Biochemist: The target is a CENP-V/GFA domain-containing protein from Alphaproteobacteria.

Target sequence: MSERAEVPVYEGSCQCGAVRFTARTRLEAPFQCNCSRCRRLNAVMHSVPGDDFTLLSGGEALKIYRFNSHTIAHQFCTQCGIQPFAAGSDRAGNTVHVINVHCLDEPRYDKNAISHFNGADF

Starting minibinder sequence: SNHVSVARVFRVLRRVVRENGLEERVLEKAKRVVREFVERHGPLDRARVRALSAILIFFFLQHGVGVDFERILLSQ

In silico complex, binder last:
């Protein structure tokens, strides 16, 4: 079976629904980071590059938070406080989103396959 | 082969670090990410390359660098 032909598209949101997005992904590479923000979020994350991420609505409800290297734009809903995703850009201007998997509607992933990234060393 | 060698991953990491003017400490940290991943999950078959690539994407975004490691590592 071709993985390209069958890649799911998930919808997701913050808690209050003001921010909505989609992510095309198989959720095969979930991870957690132990940096100071990610530890407090307790988020399971997944990278979603380029056009596989789409913001549907609620950009006006998002606020950006940056810390540490200031290269990752952590984005949270100002109404409910939930961070549905973060974003970073490469030097060519291409964007990669890092989604909060539990903000997806009915996410399907193997929780025993979560990788642990040591972000505290940053 | 059905597996991507750690040595090939390290060659890709060195190229990314050099091409983007990153410090040697960044390369050493990226290598540690790879070693810890392989220690925990085993040899890098295609599925594990996808998982490792997602982690490396996030790692390098912290340094302002975006690289599609999955495409690079699985293209050969």
């Amino acid at each position: 079976m071709s993985e390209r032909a069958e890649v799911p598209v998930y919808e997701g949101s913050c808690q209050c629904g003001a921010v909505r997005f989609t992510a095309r992904t198989r959720l095969e590479a979930p991870f957690q980071c132990n940096c100071s923000r990610c530890r407090r979020l307790n988020a399971v994350m997944h990278s979603v590059p380029g056009d596989d991420f789409t913001l549907l609505s609620g950009g006006e409800a998002l606020k950006i938070y940056r810390f540490n290297s200031h290269t990752i734009a952590h984005q949270f809903c100002t109404q409910c406080g939930i961070q549905p995703f973060a974003a970073g850009s490469d030097r060519a201007g291409n964007t990669v989103h890092v989604i909060n998997v539990h903000c997806l509607d009915e996410p399907r992933y193997d929780k025993n396959a979560i990788s642990h990234f040591n972000g505290a060393d940053f | 082969s059905n597996h991507v060698s750690v040595a090939r991953v390290f060659r890709v990491l060195r190229r990314v670090v050099r091409e983007n003017g990153l410090e040697e400490r960044v390369l050493e940290k990226a290598k540690r990410v790879v070693r810890e991943f392989v220690e925990r999950h085993g040899p890098l078959d295609r599925a594990r390359v996808r998982a490792l690539s997602a982690i490396l994407i996030f790692f390098f975004l912290q340094h302002g660098v975006g690289v599609d490691f999955e495409r690079i590592l699985l293209s050969q």

Structural biologist: Every structure and every effect on binding here is computed rather than measured.

Biochemist: Is predicted binding gained or reduced when the binder's histidine 41 is changed to leucine?

Structural biologist: Neither; it's about the same. His41, in helix 2, only grazes the target's Ser115, and leucine finds no lasting contact. A salt bridge from binder Arg50 to target Glu3 also disappears, at no evident cost. The starting design remains the running best.

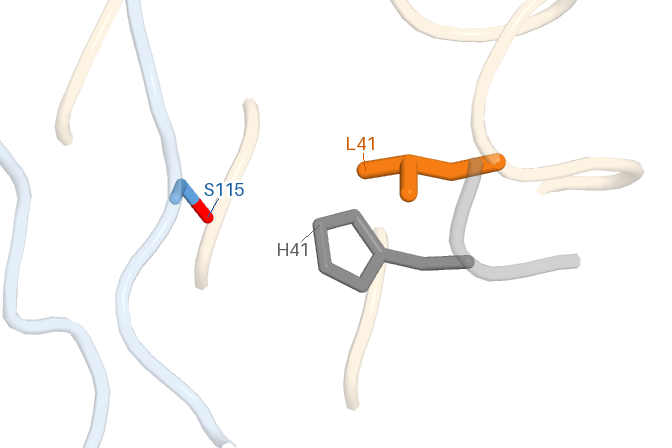
Histidine 41 to leucine near target Ser115, with the old side chain in gray, the new one in orange and the target residue in blue. Dashes in these pictures mark polar contacts in a single prediction; the text follows the consensus of the predictions, so the two can differ.

Biochemist: What is the expected affinity change for the phenylalanine 59 to leucine variant?

Structural biologist: None to speak of. Phe59, in helix 3, rests against the target's Phe117 and Phe122, and leucine reaches both. A smaller hydrophobic side chain seems sufficient here, but the mutation is not kept.

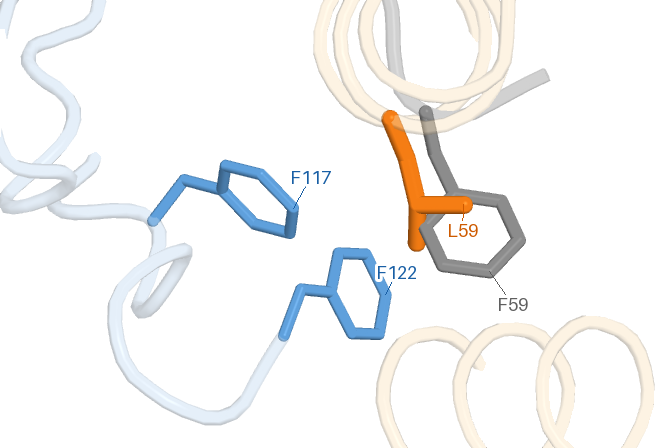
Phenylalanine 59 to leucine, with target Phe117 and Phe122.

Biochemist: Is the modelled effect of glycine 66 to tyrosine on affinity positive, negative, or null?

Structural biologist: Positive, and large. Gly66 sits in a binder loop and hardly reaches the target's Asp90. Tyrosine lies across target Ser89, Asp90, Asn94, Thr95 and Val96, so the gain probably comes from a broad ring covering surface that glycine leaves bare. Elsewhere, binder Ala54 meets target Phe31, and the salt bridge to target Glu3 is lost. This variant becomes the running best.

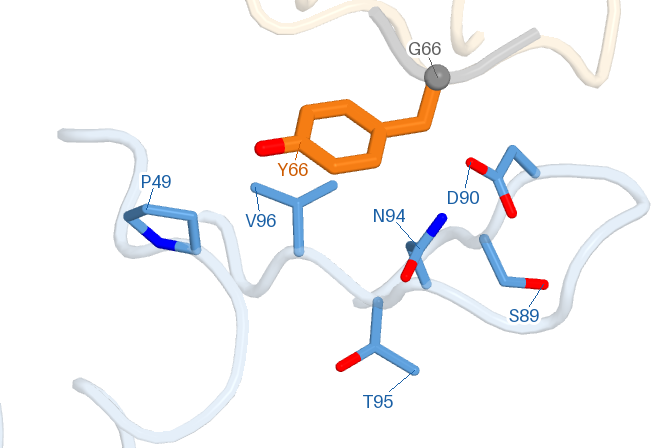
Glycine 66 to tyrosine, with target Ser89, Asp90, Asn94, Thr95 and Val96.

Biochemist: Would you expect alanine 54 to glutamine to destabilise the complex?

Structural biologist: No, the complex is likely stabilised. Ala54, in helix 3, touches only the target's Phe31. Glutamine keeps that contact, extends to target Ala29, His46 and Ser47, and hydrogen-bonds to both the backbone and side chain of Ser47. Its length and amide tip appear to suit this partly polar patch. Gln54 joins Tyr66 in the running best.

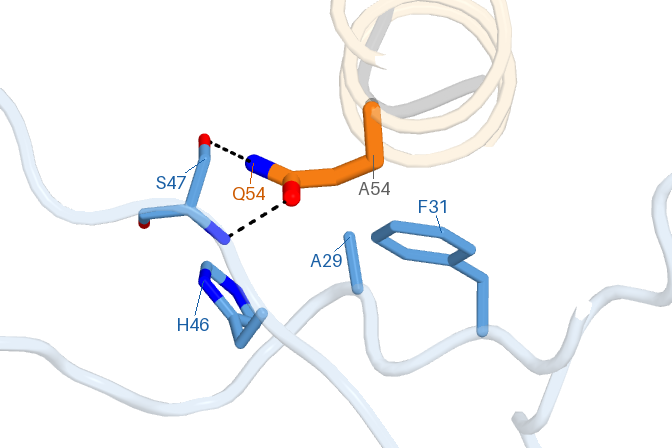
Alanine 54 to glutamine, with target Ala29, Phe31, His46 and Ser47.

Biochemist: Up, down, or flat: predicted binding after phenylalanine 58 to serine?

Structural biologist: Down, sharply. From helix 3, Phe58 fills a hydrophobic pocket lined by the target's Phe31, Cys33, Cys38, Met45, Ile72, Val98 and Phe117. Serine reaches only Phe31 and Phe117. Being small and polar, it presumably leaves most of the pocket empty. The running best keeps Phe58.

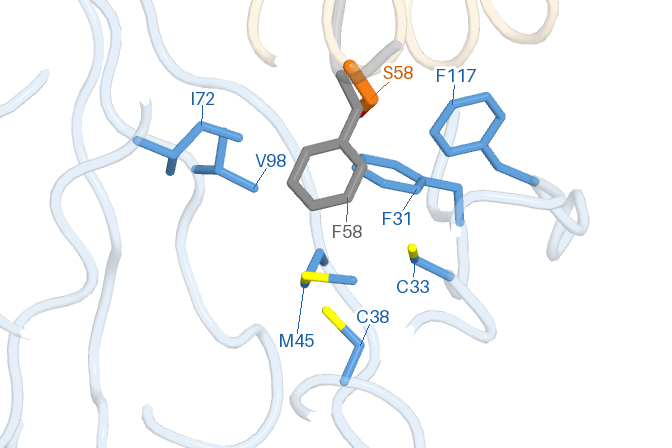
Phenylalanine 58 to serine, with target Phe31, Cys33, Cys38, Met45, Ile72, Val98 and Phe117.

Biochemist: Characterise the computed effect of glutamine 54 to valine on binding.

Structural biologist: Strongly unfavourable. Valine still meets the target's Ala29 and Phe31, but gives up His46 and Ser47, hydrogen bonds included. Binder Phe58 also loses touch with target Cys38, Met45 and Ile72, so the damage may extend into the pocket. Binder Arg40 gains a hydrogen bond to target His116, but binder Glu36 comes close to target Asp121, another negative charge. Gln54 stays.

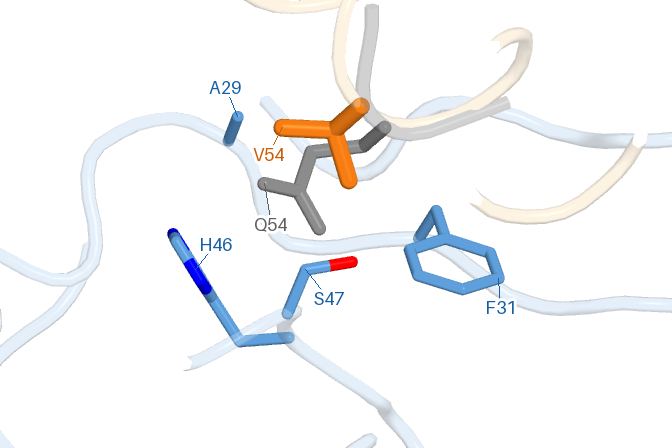
Glutamine 54 to valine, with target Ala29, Phe31, His46 and Ser47.

Biochemist: With Tyr66 and Gln54 now in the binder, is binding gained or reduced with phenylalanine 59 to leucine?

Structural biologist: Neither; the prediction is again essentially unchanged. This time leucine holds on to the target's Phe117 but loses Phe122, which suggests that reaching Phe122 from here matters little. Phe59 is retained.

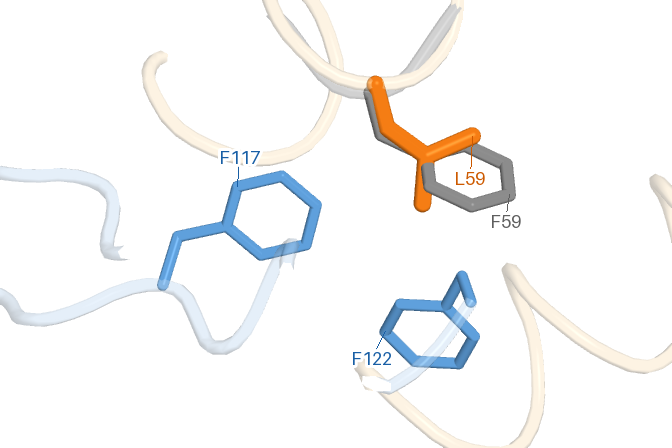
Phenylalanine 59 to leucine, beside target Phe117 and Phe122.

Biochemist: What affinity change is expected from proline 43 to glycine?

Structural biologist: Nothing appreciable. Neither residue makes a sustained contact with the target from this binder loop. Glycine allows much more backbone freedom than proline, but that seems unimportant here, and the running best stands.

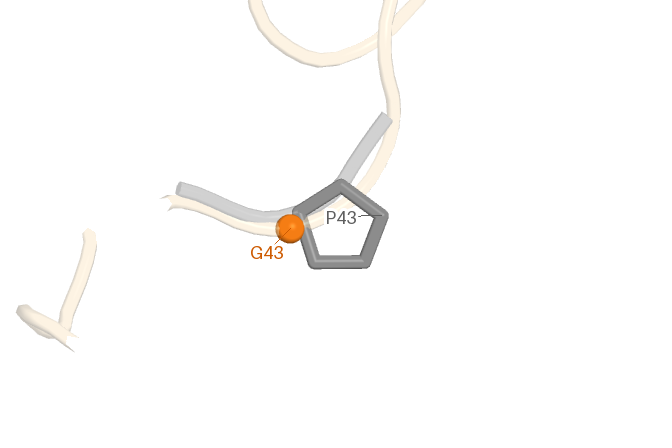
Proline 43 to glycine, with no target residue near enough to show.

Biochemist: Is the predicted effect of phenylalanine 37 to arginine positive, negative, or null?

Structural biologist: Null. Phe37, in helix 2, just brushes the target's Ser115, while arginine forms a hydrogen bond to it. That bond may merely replace ones both partners would make with water. The mutation is not carried forward.

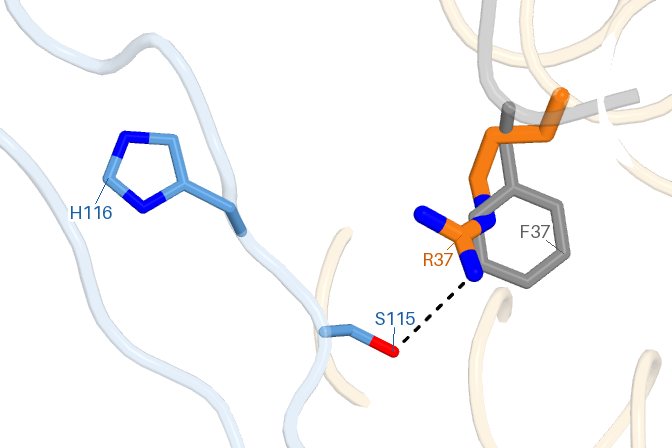
Phenylalanine 37 to arginine, with target Ser115 and His116.

Biochemist: Would you expect glutamine 62 to histidine to destabilise the complex?

Structural biologist: No, its stability likely stays the same. Gln62, in helix 3, hydrogen-bonds to the target's Ser69 and Thr71 through its own backbone, so histidine can do likewise. It also keeps the contact with target Ile72 and adds Phe122, without clear benefit. Gln62 remains.

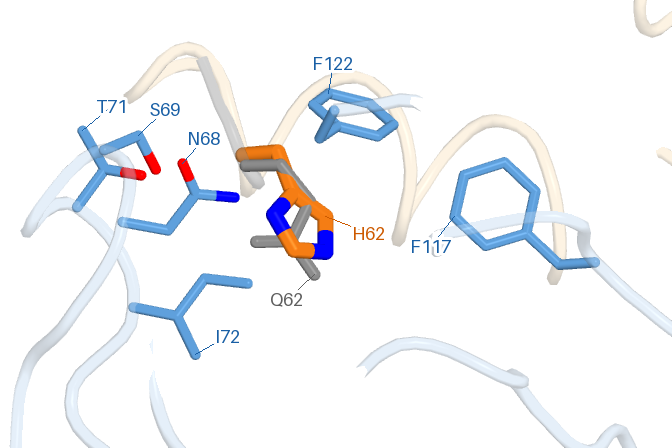
Glutamine 62 to histidine, with target Ser69, Thr71, Ile72 and Phe122.

Biochemist: Up, down, or flat: modelled binding after phenylalanine 58 to tryptophan?

Structural biologist: Up. Tryptophan keeps phenylalanine's contacts in the target pocket, apart from Cys38, and extends to His74 and Ala86. Next door, binder Ile57 comes against target Ser47. The larger indole ring probably fills the pocket more completely, which fits the loss seen with serine. This variant is the new running best.

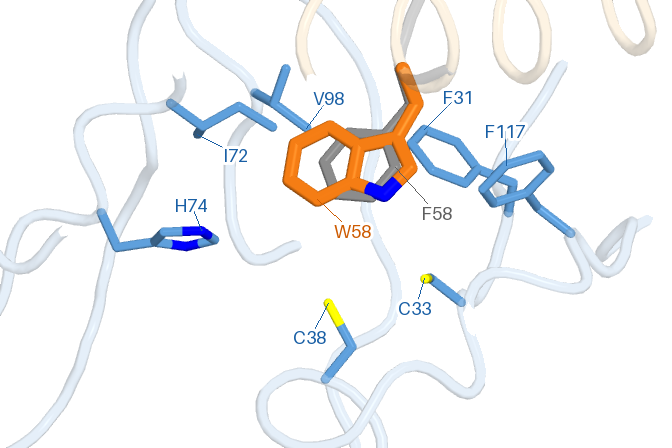
Phenylalanine 58 to tryptophan, with target Phe31, Cys33, Cys38, Ile72, His74, Val98 and Phe117.

Biochemist: Characterise the effect of tyrosine 66 to serine.

Structural biologist: Unfavourable: predicted binding suffers. Of the target patch that tyrosine covers, serine touches only Asp90. Binder Ile55 also loses target Ser115, and binder Trp58 loses target Ala86. A hydroxyl without the ring is apparently not enough, so Tyr66 is kept.

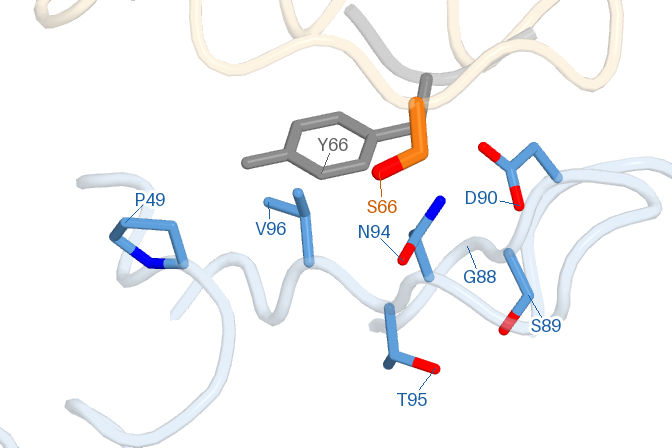
Tyrosine 66 to serine, with target Ser89, Asp90, Asn94, Thr95 and Val96.

Biochemist: Now that the binder carries Trp58, is binding gained or reduced with glutamine 62 to histidine?

Structural biologist: Neither, by the prediction. In this background Gln62 already touches both Ile72 and Phe122 on the target. Histidine reproduces those contacts and the backbone hydrogen bonds, and the running best is unchanged.

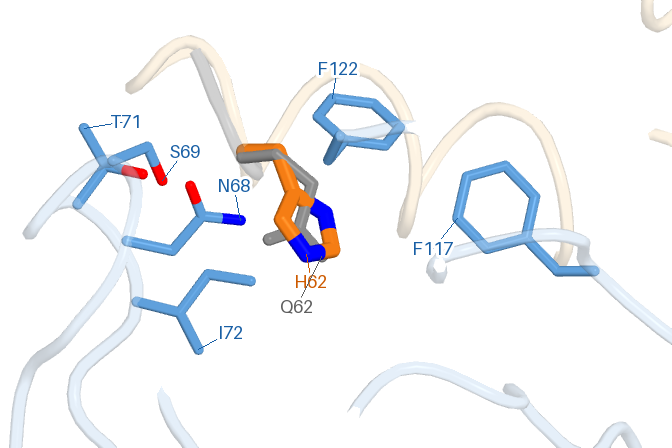
Glutamine 62 to histidine, beside target Ser69, Thr71, Ile72 and Phe122.

Biochemist: What is the expected affinity change for glutamine 62 to asparagine?

Structural biologist: Practically none. Asparagine is a carbon shorter, yet still reaches the target's Ile72 and Phe122, and its backbone still bonds to Ser69 and Thr71. Among these polar residues, backbone placement seems to matter more than side-chain identity. Gln62 stays.

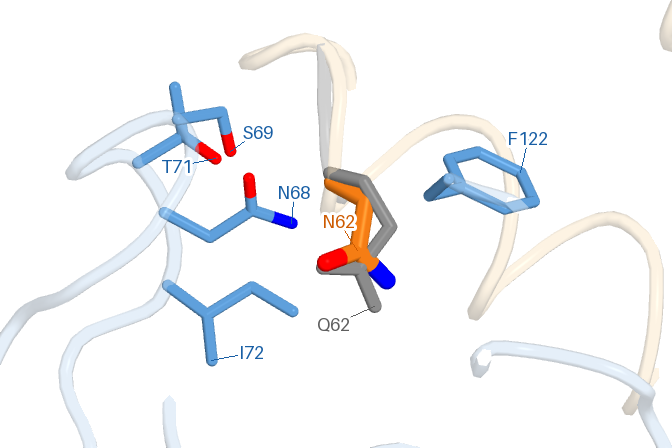
Glutamine 62 to asparagine, with target Ser69, Thr71, Ile72 and Phe122.

Biochemist: Is the computed effect of tyrosine 66 to phenylalanine on affinity positive, negative, or null?

Structural biologist: Null. Phenylalanine covers the same target residues as tyrosine. Elsewhere, binder Ile55 picks up target Phe31 while binder Gln62 loses target Ile72. Taken with glycine and serine, this suggests that the ring does the work and the hydroxyl is dispensable. The running best retains Tyr66.

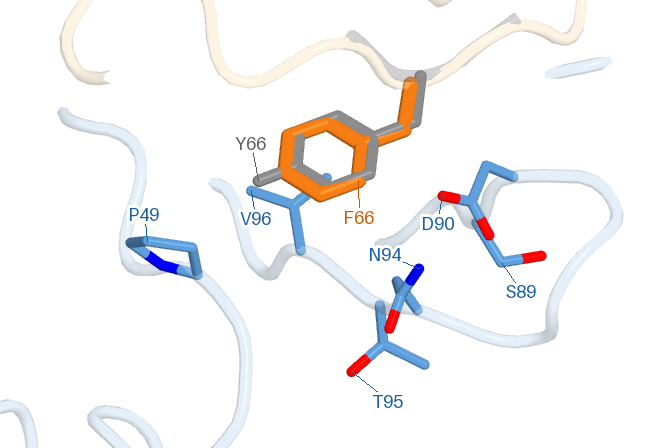
Tyrosine 66 to phenylalanine, with target Ser89, Asp90, Asn94, Thr95 and Val96.

Biochemist: Would you expect glutamine 54 to tyrosine to destabilise the complex?

Structural biologist: Yes, it is likely destabilised. Tyrosine touches the target's Ala29, His46 and Ser47, but loses Phe31 and the hydrogen bonds to Ser47. Binder Ile55 gains target Phe31, yet binder Ile57 loses target Ser47, and binder Trp58 loses target His74 and Ala86. As with valine, missing hydrogen bonds and a poorer fit in the neighbouring pocket are plausible causes. Gln54 is kept.

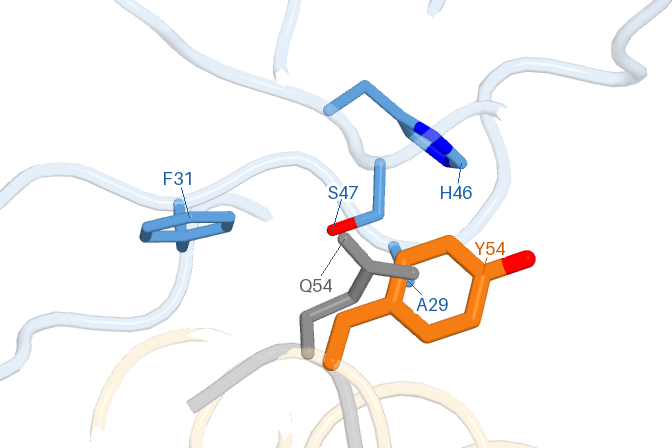
Glutamine 54 to tyrosine, with target Ala29, Phe31, His46 and Ser47.

Biochemist: Which design comes out best overall?

Structural biologist: The one combining glycine 66 to tyrosine, alanine 54 to glutamine and phenylalanine 58 to tryptophan. It is predicted to bind far better than the starting design, and its interface is modelled with confidence.

Its sequence: SNHVSVARVFRVLRRVVRENGLEERVLEKAKRVVREFVERHGPLDRARVRALSQILIWFFLQHGVYVDFERILLSQ

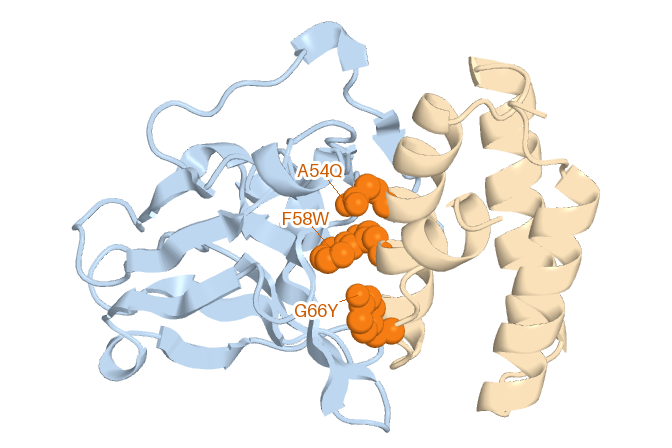
The final complex, with the target in pale blue, the binder in pale orange and the side chains that differ from the start as orange spheres.

Biochemist: So what does this target want from a binder?

Structural biologist: The predictions favour an interface built on the binder's helix 3 and the loop after it. Position 58 wants a large aromatic side chain for the hydrophobic pocket around target Phe31, Val98 and Phe117, with tryptophan ahead of phenylalanine. Position 54 does best with glutamine, which can lie against target Phe31 while hydrogen-bonding to Ser47. Position 66 wants an aromatic ring, tyrosine or phenylalanine, over target Ser89, Asp90 and Asn94 to Val96.

Around these, binder Ile55, Ile57, Phe59 and Leu61 supply hydrophobic side chains, and the backbone at 61 and 62 bonds to the target loop carrying Ser69 and Thr71. There is latitude for leucine at 59 and histidine or asparagine at 62, and the mutations at 37, 41 and 43 make little difference. The choices to avoid, on these predictions, are a small polar residue at 58, a small residue at 66, and side chains at 54, small or bulky, that give up the hydrogen bonds to the target's Ser47.